# Side-chain swaps in a minibinder for a phage tail assembly chaperone

## The target and its site

The target was a tail assembly chaperone from Caudoviricetes, the tailed bacteriophages. Its site combined helical surfaces and adjoining loops, with basic side chains lying near nonpolar ones.

Target sequence: MTTSYGIEAPDDTADGDLMIAPANAAEIGYEIPAPADTKNGDSLLDDLLGMADEEISNIVFFPVTSRKGGFVLGFDAVIGEPAMKRYRKAAQGARKRVEDAETTVGNAMAMIETNIGIYKVVDGDRKQIMDTDGEPLLLNSEAFLNTYGPRQNAHAAVRKFLGDAETNTIGGAVLKAAGWGEDLEPLDPTDA

Starting binder, 63 residues: VNYEGLDPEDVEIFKFLSASESIEFALSLALDHLEDGDLAQARIAFAVTAEMMEEEWRRRGGR

Structure prediction before any mutation:
Amino acid sequence: MTTSYGIEAPDDTADGDLMIAPANAAEIGYEIPAPADTKNGDSLLDDLLGMADEEISNIVFFPVTSRKGGFVLGFDAVIGEPAMKRYRKAAQGARKRVEDAETTVGNAMAMIETNIGIYKVVDGDRKQIMDTDGEPLLLNSEAFLNTYGPRQNAHAAVRKFLGDAETNTIGGAVLKAAGWGEDLEPLDPTDA
Amino acid sequence: VNYEGLDPEDVEIFKFLSASESIEFALSLALDHLEDGDLAQARIAFAVTAEMMEEEWRRRGGR
Repeated sequence: MTTSYGIEAPDDTADGDLMIAPANAAEIGYEIPAPADTKNGDSLLDDLLGMADEEISNIVFFPVTSRKGGFVLGFDAVIGEPAMKRYRKAAQGARKRVEDAETTVGNAMAMIETNIGIYKVVDGDRKQIMDTDGEPLLLNSEAFLNTYGPRQNAHAAVRKFLGDAETNTIGGAVLKAAGWGEDLEPLDPTDA
Repeated sequence: VNYEGLDPEDVEIFKFLSASESIEFALSLALDHLEDGDLAQARIAFAVTAEMMEEEWRRRGGR
């Protein structure tokens, strides 16, 4: 018995659903009155609960512009609140004021922890770089760190590879892709 | 270095820092705990700082 279906003029695109349904048959899909199929079978609930077996993922890629050669960095931009706190705390370091934070350190940490690969574009194809053991070369891989910085200072190796400006640009973009603002607090310079 | 007693999230930060940056950061943790009146945590952070300094001293050949 339900029949908000007698409503004249349902919106086919209401709520930003991009639907070009026939009849905009959205005439069915927009009403919250439990559609007949959702009351039983539990398939919607099972779909939600089945998500527990899937890990969240957000793969993004950014080209390296500080160096010639067509390099690309890949990241899985999933950053939880504990990780953000860690990045902000590392950027703050021993300084008392948030405006004195070294945001580049925090951005580099975020990049290192989310990095899934270093790539080179060859003939239009993004090819993943492997280390000598055949494992993906990462920003914290020994071969990378031995080339660009001391192993005890991973943020410095990234900053030598990219320069500070691009470290901040790419690191900021990774954080933004993960759902955080453009800049880390206290990693952000003051706008003053 | 024995990091028992430190906040595990702080220990993760040391992995990204140079030895001197790590010593400075660990010292700042100890001083923050002193300011907050948490003498137990301050003692732990100072001990970690001292171990890091000793390890770096040996790495440099006692110089």

All structures and outcomes were computed from models of the interface, and none was measured. Each variant was built on and compared with the template, the best design up to that point, and its swaps were kept only if it ranked higher.

## The nonpolar contacts and their neighbors

Phe16Asp replaced a ring in the binder's first helix that rested against target Met109, Ile112 and Glu113. Predicted engagement fell relative to the template, and no reliable pose emerged. Aspartate probably covered the nonpolar patch poorly while bringing a like charge toward Glu113.

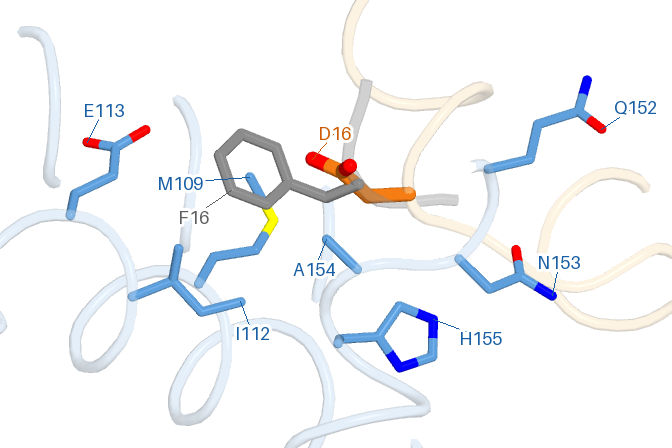
Phe16Asp near target Met109, Ile112 and Glu113, with the old side chain in gray, the new one in orange and target residues in blue. These views use one predicted model apiece and draw its polar contacts as dashes; the text goes by what most predictions agree on, which may be fewer bonds.

Phe16Pro removed the same ring, alongside Leu17Met at a binder loop residue that grazed target Gln152, Asn153 and His155. The pair was predicted to weaken binding, and the binder's placement became uncertain. Proline may have distorted the helix, although the two effects could not be separated.

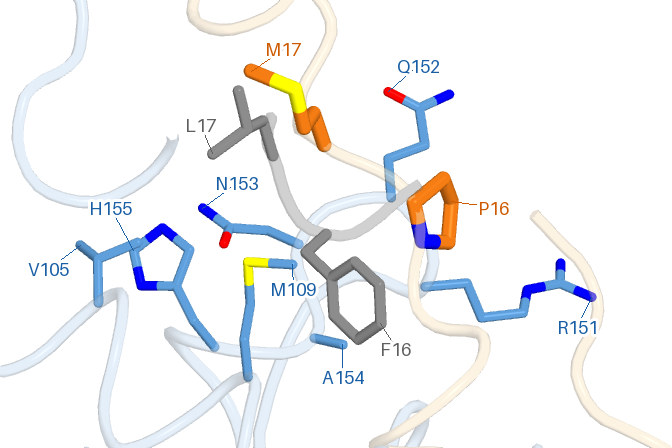
Phe16Pro and Leu17Met, overlaid on the template's pose near target Met109, Asn153 and His155.

Phe25Lys changed a ring in the binder's second helix that lay against target Lys89 and Gly93. Modelled engagement faded, with no dependable arrangement of the chains. A flat ring can cover the surface exposed at a glycine, whereas lysine probably fitted less well and repelled Lys89.

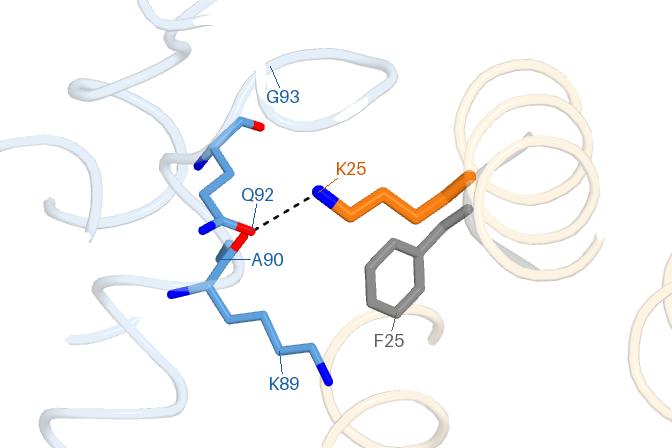
Phe25Lys beside target Lys89 and Gly93.

Glu24Asp shortened a second-helix side chain that only brushed target Ala94. The variant was expected to come out behind the template and had no well-defined pose. So faint a contact did not explain the result, though aspartate's lower helix propensity may have contributed.

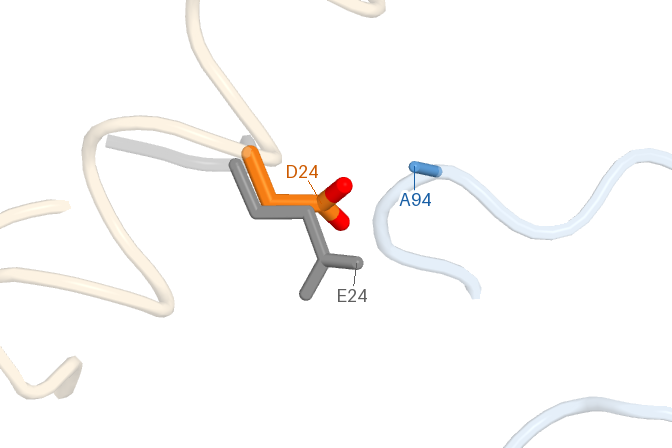
Glu24Asp beside target Ala94.

Phe16Leu put an aliphatic group in place of the ring on target Met109, Ile112 and Glu113. The binder underperformed the template in the prediction and could not be placed reliably. Hydrophobicity alone seemed insufficient here, suggesting that the ring's size and shape mattered.

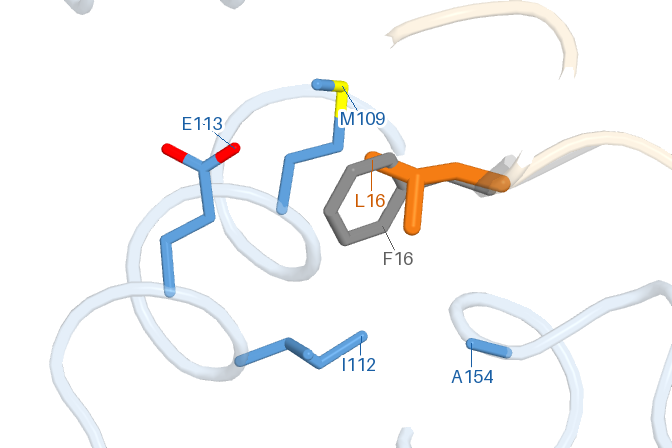
Phe16Leu, overlaid on the template's pose near target Met109, Ile112 and Glu113.

## Across the first and second helices

Glu9Lys reversed the charge of a first-helix binder residue that formed a salt bridge with target Arg86. It was a predicted setback, leaving the docking unresolved. An attraction had probably become a repulsion.

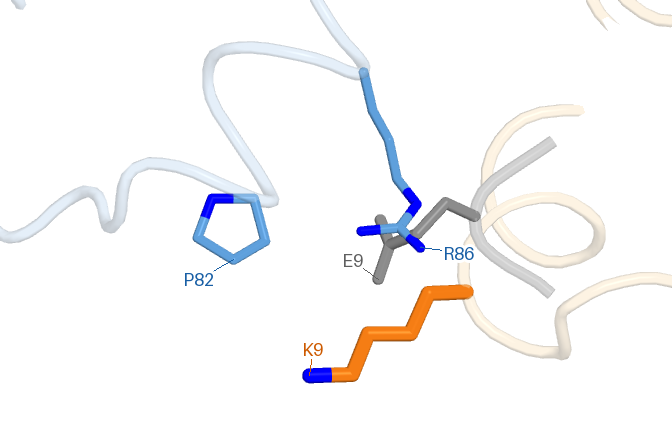
Glu9Lys near target Pro82 and Arg86.

Glu9Tyr and Glu21Asn together replaced the partner of target Arg86 and a second-helix residue hydrogen-bonded to target His155. Computed engagement was reduced, and no convincing complex formed. Tyrosine lacked the charge and asparagine may have lacked the reach, but their shares were unknown.

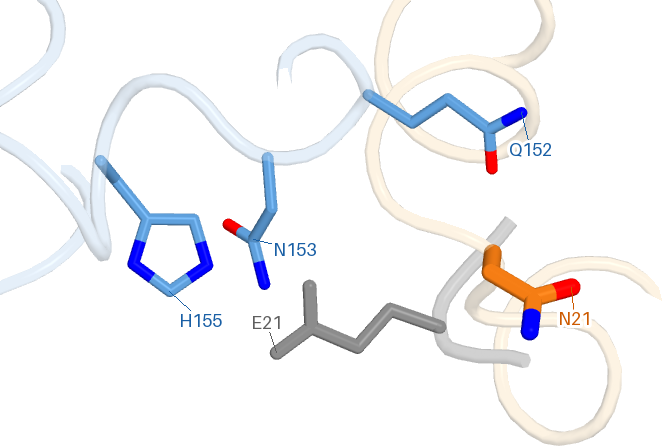
Glu21Asn from this pair, overlaid on the template's pose near target Asn153 and His155.

Ser28Leu enlarged a small second-helix residue that sat against target Ala94. Binding was predicted to weaken, and the orientation was uncertain. The helix may have approached the target's loop too closely to admit a branched side chain.

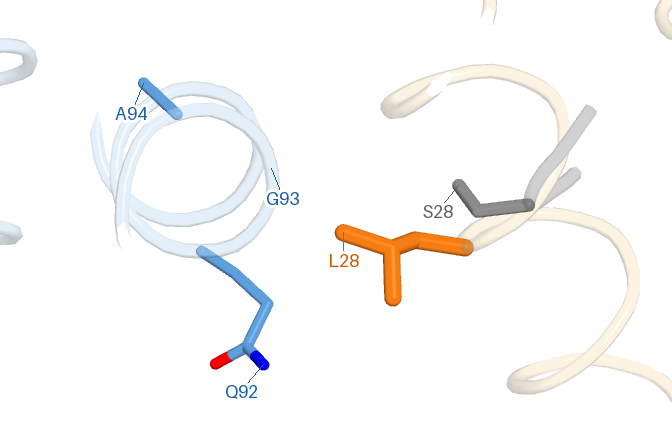
Ser28Leu near target Gly93 and Ala94.

Phe16Tyr added a hydroxyl to the ring on target Met109, Ile112 and Glu113, while Leu17Thr shortened the loop residue skimming target Gln152, Asn153 and His155. Engagement declined in the model, which gave no trustworthy pose. Burying a hydroxyl may have been costly, but threonine could equally have been responsible.

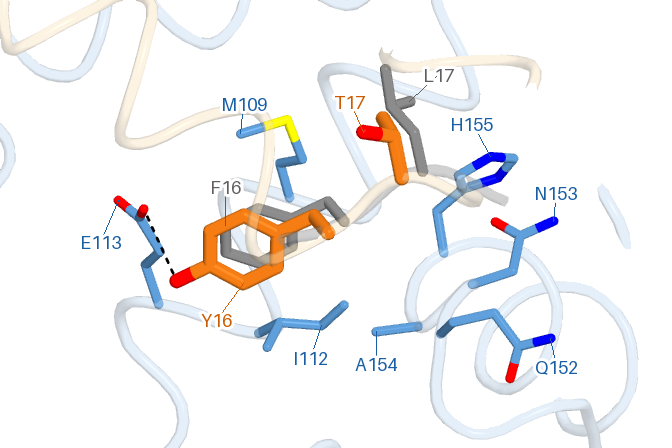
Phe16Tyr and Leu17Thr near target Met109, Ile112, Glu113 and Asn153.

Asp10Gly removed the first-helix side chain that formed a salt bridge with target Lys89. The variant was expected to trail the template, and its position on the target was unclear. Glycine gave up the charge pair and may also have loosened the helix.

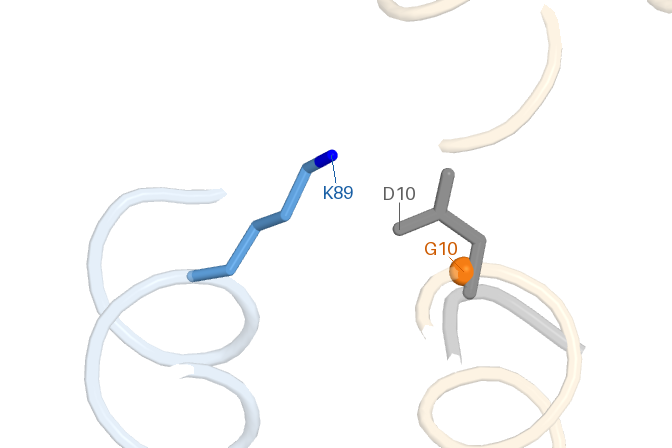
Asp10Gly, overlaid on the template's pose beside target Lys89.

Glu21Leu made the binder's hydrogen-bond partner for target His155 nonpolar. This binder fared worse than the template in the calculation, without a settled pose. Leucine's side chain could not make that bond, which was the likely cost.

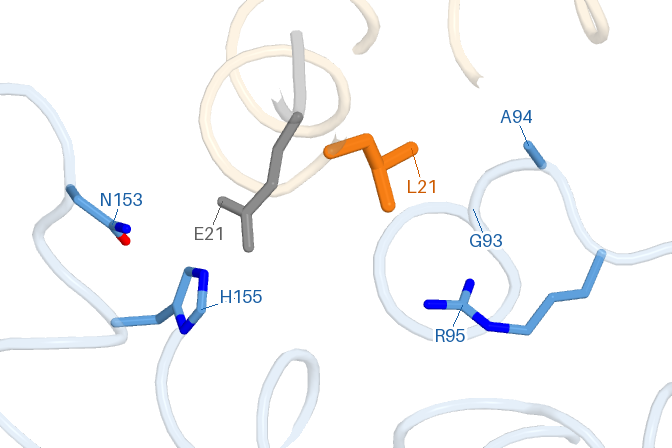
Glu21Leu, overlaid on the template's pose near target Ala94 and His155.

Glu9Ser and Asp10Gln neutralized the binder's partners for target Arg86 and Lys89. The pair was a predicted step back and yielded no credible docking. Both residues remained polar, which suggested that hydrogen-bonding capacity could not stand in for charge on at least one of them.

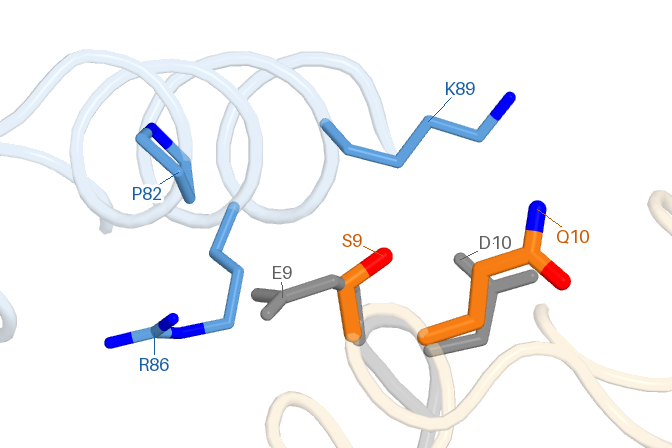
Glu9Ser and Asp10Gln near target Arg86 and Lys89.

Glu21Lys placed a positive charge where the binder had accepted a hydrogen bond from target His155. Predicted engagement dropped, and the pose was indeterminate. Lysine is long and polar but cannot accept such a bond, so the result was consistent with a preference for glutamate's combination of reach and acceptor atoms.

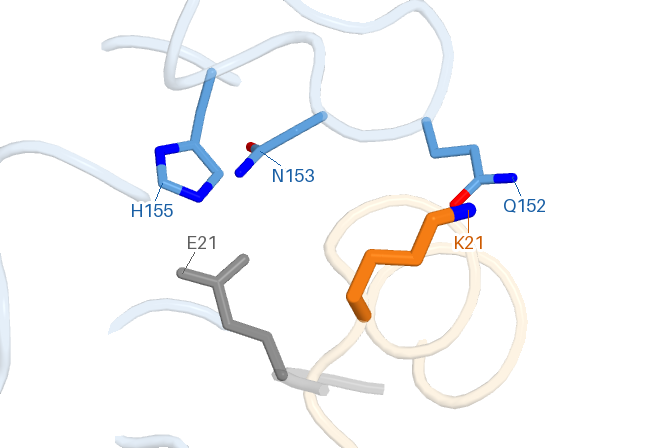
Glu21Lys, overlaid on the template's pose near target Asn153 and His155.

Glu9Pro replaced the partner of target Arg86, and Phe16Trp enlarged the ring on target Met109, Ile112 and Glu113. Together they were predicted to weaken binding, and no clear binding mode remained. Loss of the salt bridge, backbone strain or crowding by tryptophan could each have contributed.

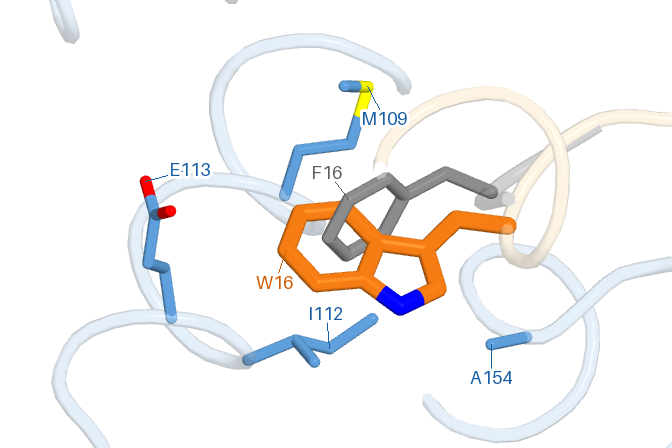
Phe16Trp from this pair, near target Met109, Ile112 and Glu113.

## The first helix, its adjoining loop and the third helix

Glu12Leu changed a first-helix residue that leaned on target Arg86 and lay close to the like charge of target Glu113. It came with Arg59Phe, at a third-helix residue that just reached target Gln152. Modelled engagement intensified greatly, and this variant became the template.

Leu12 kept the contact with Arg86 without the unfavorable charge. Phe59 settled against target Arg151, and the binder's unchanged Glu56 gained a salt bridge to that arginine. Relief of repulsion at both positions and an aromatic contact with arginine were plausible causes, but neither swap was tested alone.

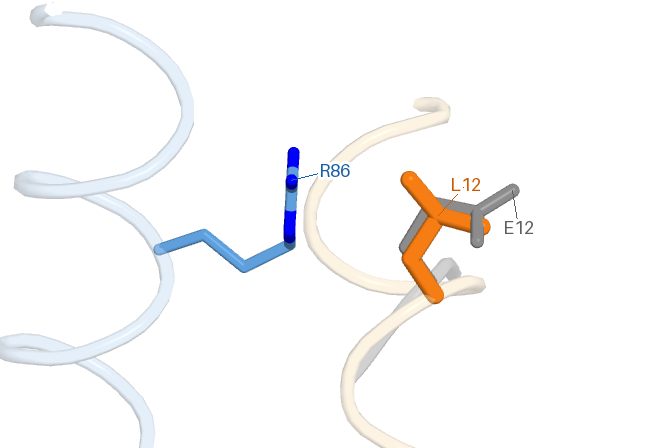
Glu12Leu from this pair, beside target Arg86.

Leu17Tyr changed the binder loop residue that, in the new template, lightly touched target Val105, Gln152, Asn153 and His155. The variant was predicted to come out ahead and became the template in turn. Tyr17 lay against target Ala90 and hydrogen-bonded to its backbone. The longer side chain apparently turned several glancing contacts into a specific anchor.

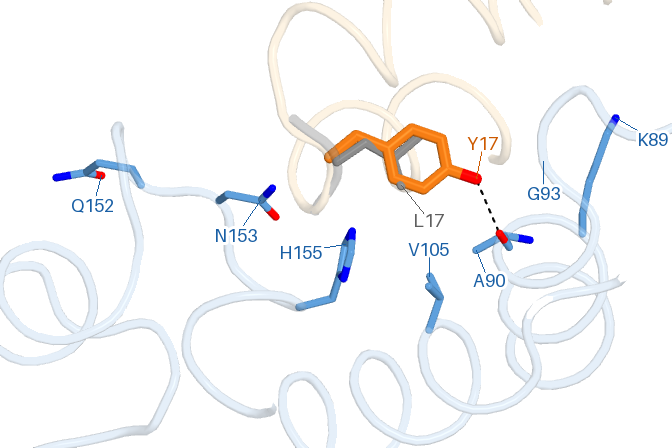
Leu17Tyr near target Ala90, Val105 and His155.

Phe16Leu and Tyr17Phe altered two adjacent binder residues. In this template, Phe16 contacted target Met109, Ile112, Glu113 and Ala154 and made backbone hydrogen bonds with Ala154 and His155, while Tyr17 was bonded to target Ala90. The binder fell far below the template in the prediction, lost its well-defined pose and was discarded. Phenylalanine lacked the hydroxyl for the Ala90 bond, but Phe16Leu had already been unfavorable alone, so the hydroxyl's contribution remained uncertain.

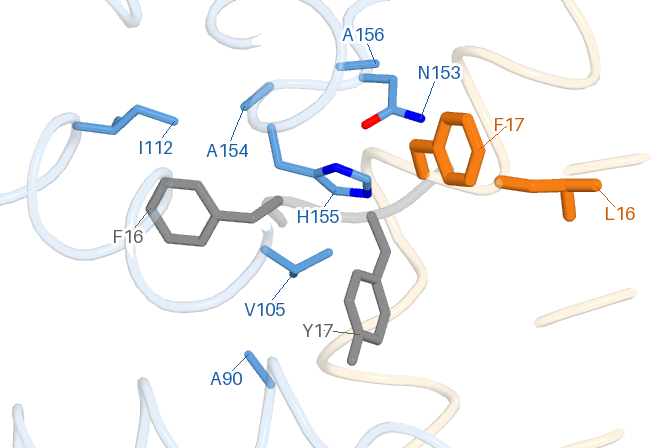
Phe16Leu and Tyr17Phe, overlaid on the template's pose near target Ala90, Ile112 and Ala154.

## The complete interface

The best design carried Glu12Leu, Leu17Tyr and Arg59Phe. It ranked far above the start and had a confidently predicted interface.

Final binder: VNYEGLDPEDVLIFKFYSASESIEFALSLALDHLEDGDLAQARIAFAVTAEMMEEEWRFRGGR

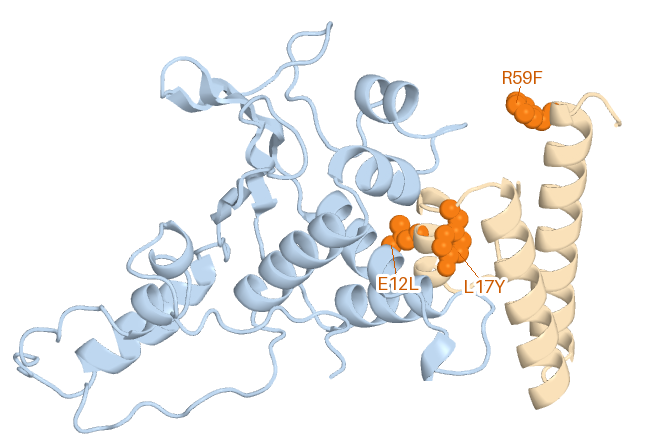
The final complex, with the target in pale blue, the binder in pale orange and side chains that differ from the start as orange spheres.

The predictions favored a binder with two phenylalanine contacts: Phe16 on target Met109 and Ile112, and Phe25 on target Lys89 and Gly93. Around these, they favored acidic residues at binder positions 9 and 10 for target Arg86 and Lys89, glutamate at 21 for target His155, and glutamate at 24 and a small residue at 28 beside target Ala94. Binder Ile13 also lay against target Arg86, Lys89 and Ala90, but was never varied.

Tyrosine was favored over leucine at binder position 17, where it reached the backbone of target Ala90. Leu12 and Phe59 were favored as a pair, the first removing an acid near target Glu113 and the second joining binder Glu56 at target Arg151.

The predictions argued against acids near target Glu113, lysine at binder positions 9, 21 or 25, loss of the two first-helix salt bridges, leucine at 28 and smaller side chains at 16. Because the lower-ranked variants lacked reliable poses, the structural reasons for these preferences remained inferences.